Tuning an antibody against a DUF2249 protein

A phenylalanine, large and aromatic, sits one residue from the end of our target, a DUF2249 domain-containing protein from Aquabacterium sp. It belongs to a site made of loops, strands and a helix.

The target reads: MSELSTGGLLDVRHLRPHERHAVILASFDALAEGQAIEVVSDHQPVALYHQFASIRRDQFRWESVECGPQVWRVRIQRQDGSFA

The starting antibody Fv reads: VH: QVQLQQSDAELVKPGASVKISCKASGYTFTSKAMHWAKQKPEQGLEWIGYINTNNGNTKYNEKFKGKATLTADKSSSTAYMQLNSLTSEDSAVYFCKRKDLPHWGQGTTLTVSS VL: DIQMTQSPASLSVSVGETVTITCRASENIDFDLAWYQQKQGKSPQLLVYAARSLEDGVPSRFSGSGSGTQYSLKINSLQSEDFGSYYCQHQYNTPLTFGGGTRLEIK

The predicted pose of the binder on its target:
Amino acid sequence: MSELSTGGLLDVRHLRPHERHAVILASFDALAEGQAIEVVSDHQPVALYHQFASIRRDQFRWESVECGPQVWRVRIQRQDGSFA
Amino acid sequence: QVQLQQSDAELVKPGASVKISCKASGYTFTSKAMHWAKQKPEQGLEWIGYINTNNGNTKYNEKFKGKATLTADKSSSTAYMQLNSLTSEDSAVYFCKRKDLPHWGQGTTLTVSS
Amino acid sequence: DIQMTQSPASLSVSVGETVTITCRASENIDFDLAWYQQKQGKSPQLLVYAARSLEDGVPSRFSGSGSGTQYSLKINSLQSEDFGSYYCQHQYNTPLTFGGGTRLEIK
Repeated sequence: MSELSTGGLLDVRHLRPHERHAVILASFDALAEGQAIEVVSDHQPVALYHQFASIRRDQFRWESVECGPQVWRVRIQRQDGSFA
Repeated sequence: QVQLQQSDAELVKPGASVKISCKASGYTFTSKAMHWAKQKPEQGLEWIGYINTNNGNTKYNEKFKGKATLTADKSSSTAYMQLNSLTSEDSAVYFCKRKDLPHWGQGTTLTVSS
Repeated sequence: DIQMTQSPASLSVSVGETVTITCRASENIDFDLAWYQQKQGKSPQLLVYAARSLEDGVPSRFSGSGSGTQYSLKINSLQSEDFGSYYCQHQYNTPLTFGGGTRLEIK
């Protein structure tokens, strides 16, 4: 899972809802190319995905690791758009 | 402002090769991969592959390996697709595109006469 | 490879009607789906990316929705300029396969 990545686990279930996206984006922006974070949430992160799609279009890869119904885990990898 | 200008239509004989060009303007050519697609008349679209325009690395749909070869020339901001060993099944319109742009190239019609 | 099953294959409707086109992916594609419109004799044009994000300049009567393996494009109050062909494409992994297309014709 995190064999070559040095990103981290980011459990946002304990953060206030309005703080979650900013913390996640800051963590993503600190990644080097090819590194990933894994976000753990208590809701399906639909709004987060669309924020990434809007402001980091073609700069990330999004991969669901766990899809509820209690816990959602998503791996978000920093990726140069020129690769795909 | 972004434009993808493709080369003119081609009429070729079976067994020949053709090289279709796609000249990009209005953006940094090396910042985005170039994708290619095939569309036969009254049929669906097929994804052929992409090329990383910065380092030349490619990915192909397995169906098109050996048929298509993708290259890019940074100095002219032009991507190319060569199609080899042409048959009537290769007659189609071929498009270049960036994944993240609303506009595709205008298309290049290839007719392989039987 | 991920297969995209698009339906219906064709549809005859009148101006002012509401149309829904669906795409089903054989595996989860995590919202990574685009919708294109193609007018006769023209190149496809992007309408929707990331399942529900409208490309700039696309009228608000178009909307995308869905998650996982099920996605839809809805056209509210259809206009005469909306007739043509529509395609979905997943962009989750290679190959980036297209749906079979939907031909939308005026009744």

HC and LC mark the antibody's heavy and light chains, each numbered sequentially. Every structure and every verdict on binding here is computed, not measured.

We begin in CDR-L1, where LC Phe31 rests against the target's helical Val46 and Tyr49. How does LC p.Phe31Trp compare with the starting design? It is predicted to bind more tightly, and becomes the running best. Tryptophan keeps those contacts, reaches target His50 and hydrogen-bonds to Tyr49 through backbone. The larger ring probably covers the helix better.

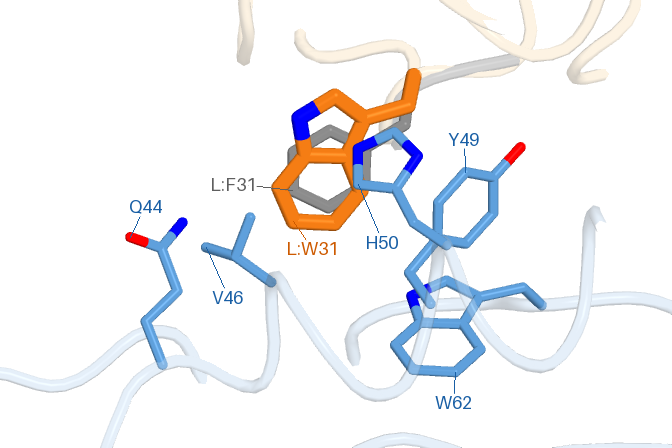
LC p.Phe31Trp beside target Val46, Tyr49 and His50, with the old side chain gray, the new one orange and target residues blue. The close-ups each come from a single predicted structure, whose polar contacts are dashed; the text counts only contacts that most of the models share.

LC Arg52, in CDR-L2, both packs against and hydrogen-bonds to target His50. Suppose we introduce LC p.Arg52Asp: does predicted binding drop? Yes, it drops. The hydrogen bond survives, but neither this residue nor LC Trp31 now packs on His50, suggesting that arginine's length matters.

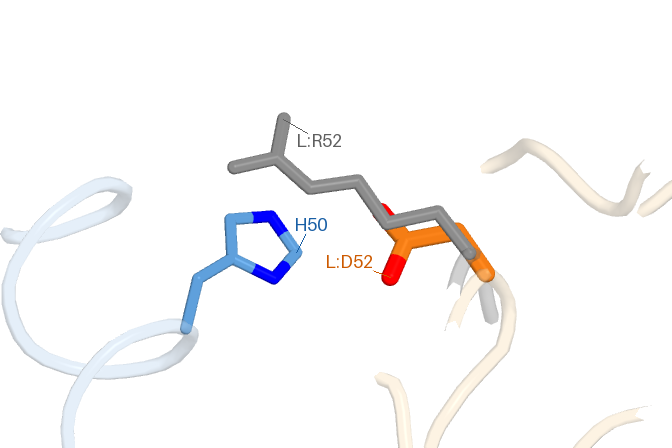
LC p.Arg52Asp beside target His50.

HC Thr30 grazes target Ser82, HC Tyr50 rests on target Ala84, and HC Asp100 bonds through its backbone to target Arg57 while crowding the like-charged Asp58. True or false: HC p.Thr30Ile, p.Tyr50Ile and p.Asp100Leu together strengthen binding? False; predicted binding weakens. Leucine removes the repulsion and HC Ile50 finds target Phe83, but HC Lys32 loses its salt bridge to target Asp58, and HC Ser31 its backbone bond to target Ser82. Those losses may outweigh the gains.

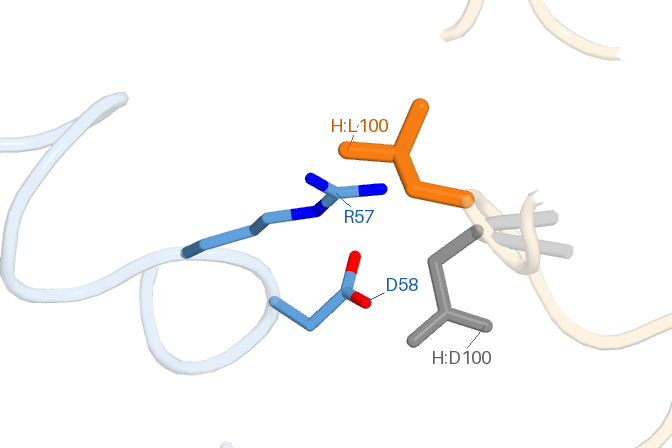
HC p.Asp100Leu beside target Arg57 and Asp58.

In CDR-H3, HC Lys99 brushes target Ala84, HC Asp100 lies against target Arg57 and Asp58, and HC Leu101 has no steady contact. What is your call on HC p.Lys99Ser, p.Asp100Gly and p.Leu101Gly: keep, cut or indifferent? Indifferent; predicted binding is flat, so the running best stands. The pose shifts, and LC Leu96 meets target Phe83 while contacts with target Ala84 fade, perhaps an even trade.

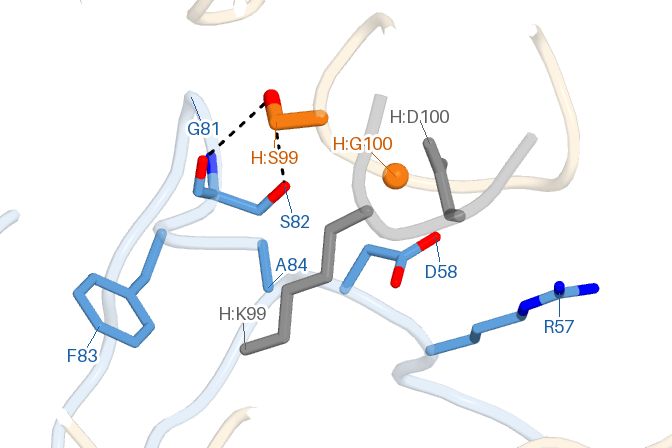
HC p.Asp100Gly and p.Lys99Ser near target Arg57, Asp58 and Gly81 through Ala84.

HC Ala33 and Tyr50 both touch target Ala84, and LC Ala50 touches target Tyr49. Would HC p.Ala33Gln and p.Tyr50Trp with LC p.Ala50Leu leave binding unaffected? No, it is expected to fall. Glutamine and tryptophan engage the target's tail, but existing hydrogen bonds to its Ser82 disappear, and leucine trades target Tyr49 for Ala53 and Phe60. The added bulk may displace useful contacts.

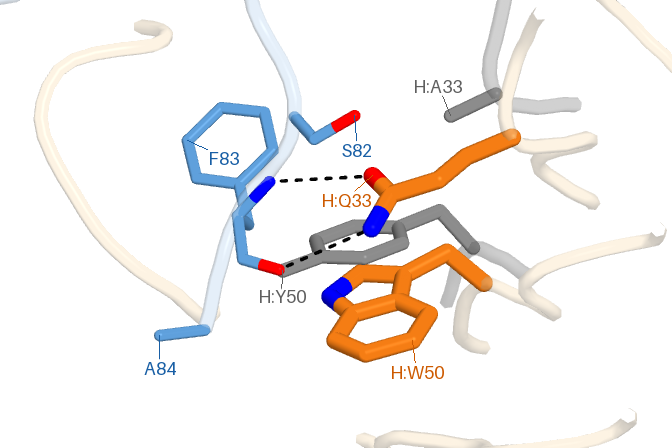
HC p.Ala33Gln and p.Tyr50Trp beside target Ser82, Phe83 and Ala84.

Framework residue LC Tyr49 leans on target Arg57, LC Asn93 skims target Arg61, and HC Tyr50 meets target Ala84. May I ask whether HC p.Tyr50Thr with LC p.Tyr49Asp and p.Asn93Ser loosens the hold? Yes, the modelled hold is reduced. Aspartate forms a salt bridge with Arg57, and the other contacts persist. Possibly the charge pair cannot replace an aromatic ring's packing, though this step cannot assign blame.

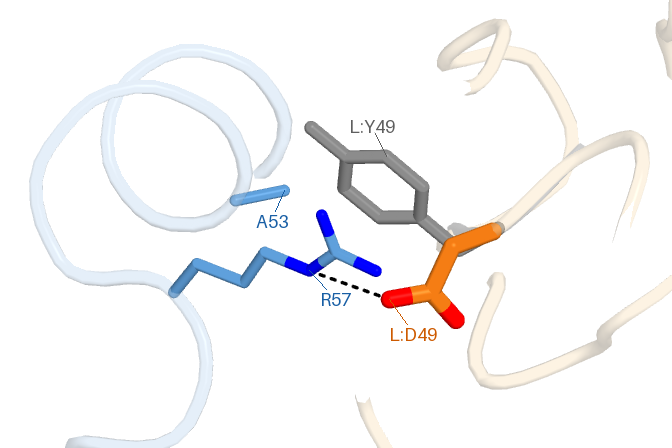
LC p.Tyr49Asp beside target Ala53 and Arg57.

Return to HC Asp100, bonded to target Arg57 and close to the acidic Asp58. How does HC p.Asp100Gly alone compare with the running best? It is predicted to bind about equally, and is not retained. Glycine hardly touches either residue, and HC Lys32 loses its salt bridge, which may cancel the relief from repulsion.

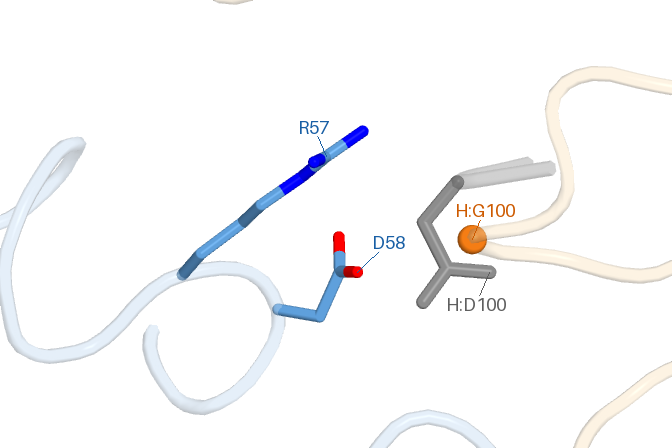
HC p.Asp100Gly beside target Arg57 and Asp58.

LC Thr94, in CDR-L3, makes no lasting contact with the target. If we introduce LC p.Thr94Tyr, does predicted binding drop? No, it stays level, and the running best is unchanged. The ring reaches target Ala84, but HC contacts around target Ser82 reshuffle and the Asp58 salt bridge goes, apparently leaving no net gain.

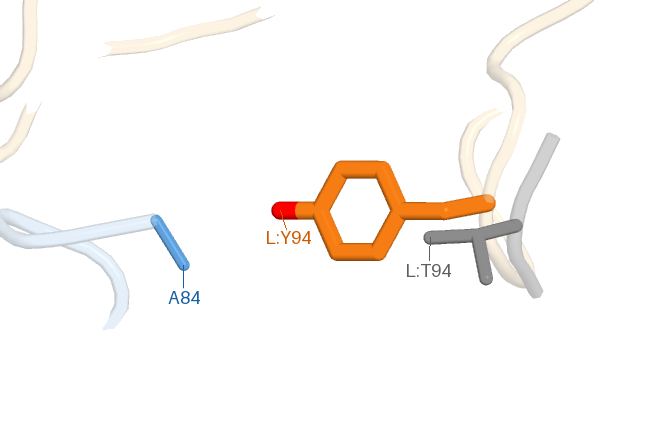
LC p.Thr94Tyr beside target Ala84.

HC Thr53 is out of steady contact, while LC Asp32 and Asn93 only graze target Tyr49 and Arg61, respectively. True or false: HC p.Thr53Leu with LC p.Asp32Asn and p.Asn93Tyr strengthens binding? False; predicted binding is far weaker. None of the new side chains gains a firm contact, and HC Lys99 replaces Lys32 opposite target Asp58. The contacts do not explain so large a fall.

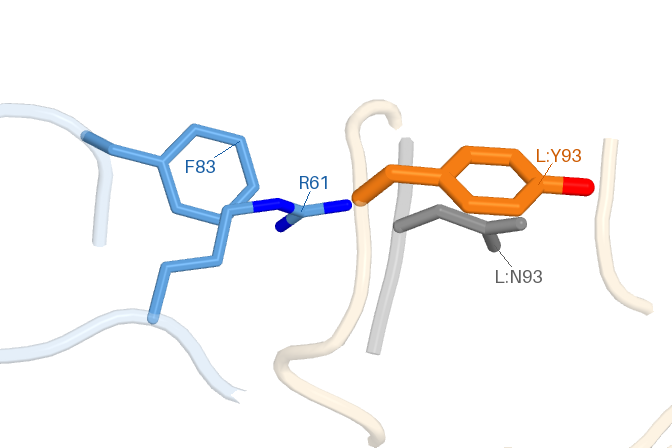
LC p.Asn93Tyr near target Arg61 and Phe83.

HC Lys32 pairs with target Asp58, LC Trp31 covers the helix, and LC Tyr92 bonds through its backbone to target Arg61. Keep, cut or indifferent for HC p.Lys32Leu with LC p.Trp31Phe and p.Tyr92Ile? Cut; predicted binding worsens greatly. No reliable pose emerges, so we can only suspect that disturbing several anchors at once is too much.

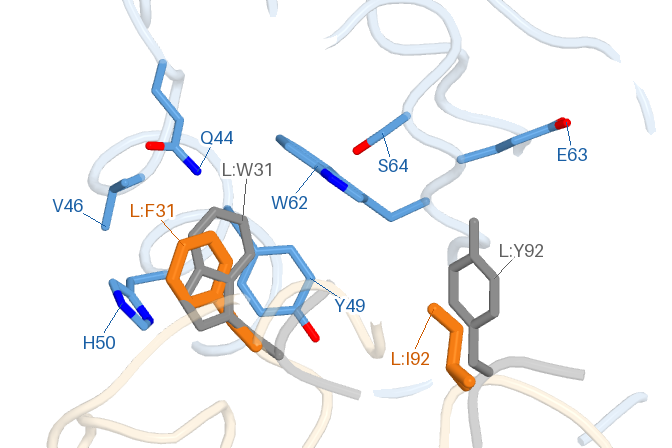
LC p.Trp31Phe and p.Tyr92Ile, with target Val46, Tyr49, His50 and Trp62 through Ser64.

HC Ser31 bonds to the backbone of target Ser82, HC Ala33 touches target Ala84, and LC Asp30 packs on target Trp62 while hydrogen-bonding to Ser64. Is binding unaffected by HC p.Ser31Leu and p.Ala33Gln with LC p.Asp30Glu? No, it is computed to drop. Glutamate preserves aspartate's contacts and leucine reaches target Phe83, but the bonds to target Ser82 and Asp58 vanish. Suspicion therefore falls on the HC mutations.

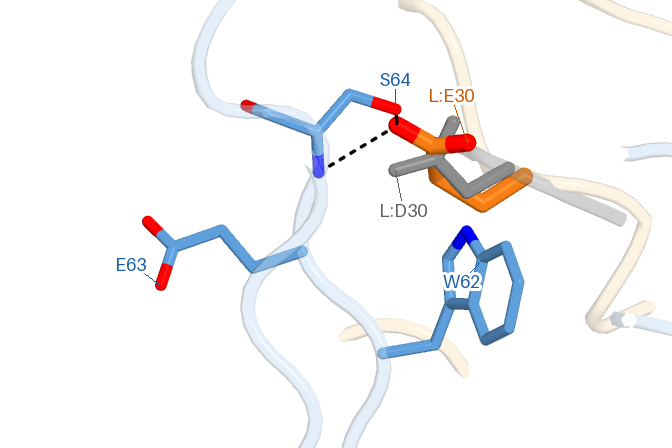
LC p.Asp30Glu beside target Trp62, Glu63 and Ser64.

LC Trp31 and Arg52 grip the helix at target Tyr49 and His50, and LC Tyr49 lies on target Arg57. Might LC p.Trp31Phe, p.Tyr49Phe and p.Arg52Lys reduce the hold? Yes, the predicted hold weakens. Packing survives, but the hydrogen bonds to the helix and the salt bridge to target Asp58 do not. Similar shapes seem insufficient without those polar contacts.

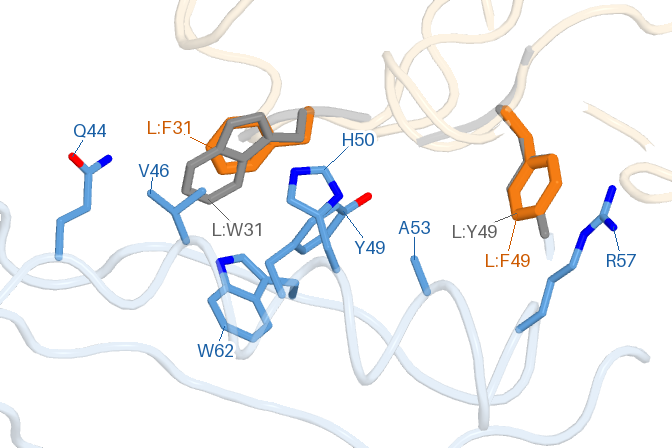
LC p.Trp31Phe and p.Tyr49Phe near target Val46, Tyr49, His50 and Arg57.

HC His35 just reaches target Ala84, while LC Ala50 and Arg52 sit on target Tyr49 and His50. How does HC p.His35Lys with LC p.Ala50Val and p.Arg52Asn compare with the running best? It is predicted to bind far more weakly. Lysine bonds to the backbone of Ala84, but valine shifts to target Ala53 and asparagine scarcely reaches His50. A looser grip on the helix plausibly contributes.

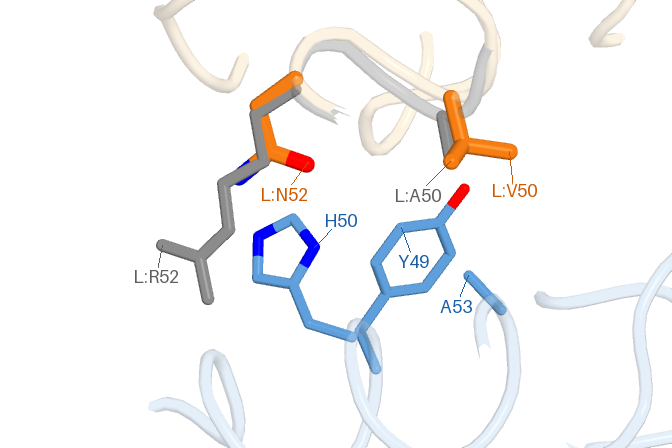
LC p.Ala50Val and p.Arg52Asn beside target Tyr49, His50 and Ala53.

HC Lys99 grazes target Ala84, LC Asp32 grazes target Tyr49, and LC Thr94 has no steady partner. Assume HC p.Lys99Ser with LC p.Asp32Asn and p.Thr94Tyr: does predicted binding drop? No, it rises, giving a new running best. In a shifted pose, serine hydrogen-bonds to target Asp58, while asparagine and tyrosine bond to and pack on target Tyr49 and Arg61, respectively. Each mutation has appeared before without a gain, so they probably depend on one another.

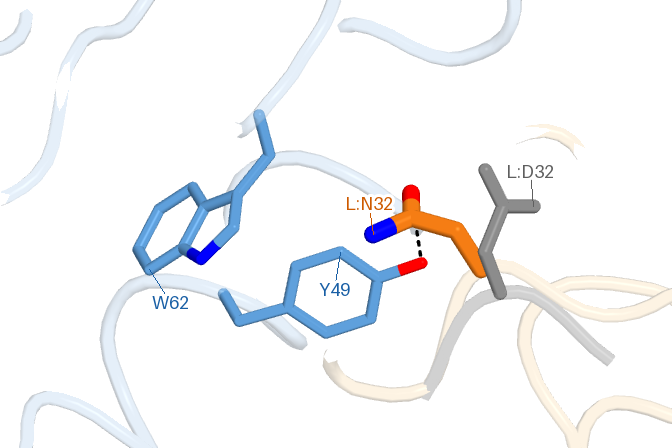
LC p.Asp32Asn beside target Tyr49 and Trp62.

HC Asp100 now pairs with target Arg61 but remains near Asp58, HC Leu101 packs on target Arg57 and Asp58, and LC Gln91 bonds through its backbone to Arg61. True or false: HC p.Asp100Gly and p.Leu101Gly with LC p.Gln91Asp strengthen binding? True; predicted binding improves, and all are kept. The pose shifts again, and LC Asp91 takes over the Arg61 salt bridge. HC Gly100 bonds to the backbone of target Ser82 and Phe83, whose ring settles between the chains. The glycines likely make room, although they brought no gain in their earlier setting.

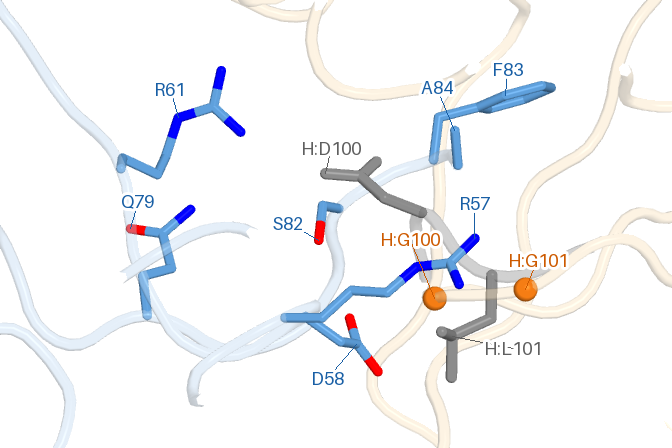
HC p.Asp100Gly and p.Leu101Gly near target Arg57, Asp58, Arg61, Ser82 and Phe83.

This design is the overall best, predicted to bind far better than the start, with a confidently modelled interface. It carries HC p.Lys99Ser, p.Asp100Gly and p.Leu101Gly, plus LC p.Phe31Trp, p.Asp32Asn, p.Gln91Asp and p.Thr94Tyr.

Its sequence reads: VH: QVQLQQSDAELVKPGASVKISCKASGYTFTSKAMHWAKQKPEQGLEWIGYINTNNGNTKYNEKFKGKATLTADKSSSTAYMQLNSLTSEDSAVYFCKRSGGPHWGQGTTLTVSS VL: DIQMTQSPASLSVSVGETVTITCRASENIDWNLAWYQQKQGKSPQLLVYAARSLEDGVPSRFSGSGSGTQYSLKINSLQSEDFGSYYCQHDYNYPLTFGGGTRLEIK

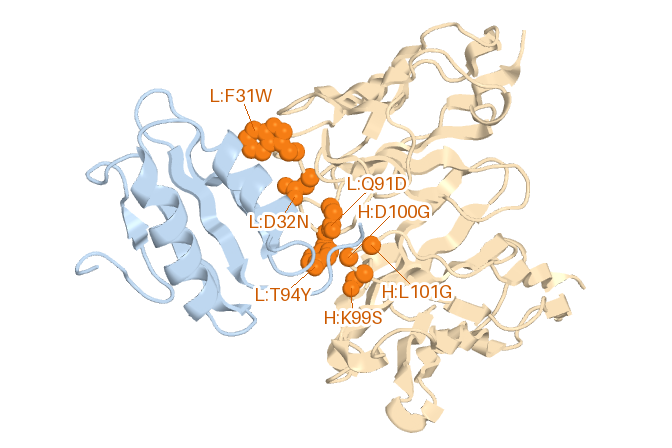
The final complex, with the target pale blue, the binder pale orange and side chains that differ from the start as orange spheres.

So what does this target want? On its helix, the predictions favor a broad aromatic at LC 31, a neutral hydrogen-bonding partner at LC 32, a small residue at LC 50 and a long arginine at LC 52. Target Arg57 suits LC Tyr49 and Glu55, Arg61 suits LC Asp91 and Tyr94, and Ser64 suits LC Asp30. Target Asp58 is met by HC Lys32 and Ser99. With those in place, a glycine-rich CDR-H3 appears to admit target Phe83 to a pocket lined by HC His35, Trp47 and Trp104 and LC Tyr36, Leu96 and Phe98.

The predictions discourage shortening LC Arg52, and they disfavor combinations that enlarge HC Ala33 or LC Ala50, replace HC Tyr50, or give up hydrogen bonds to the helix. Most of those warnings come from grouped mutations, so they apply less surely to any single one.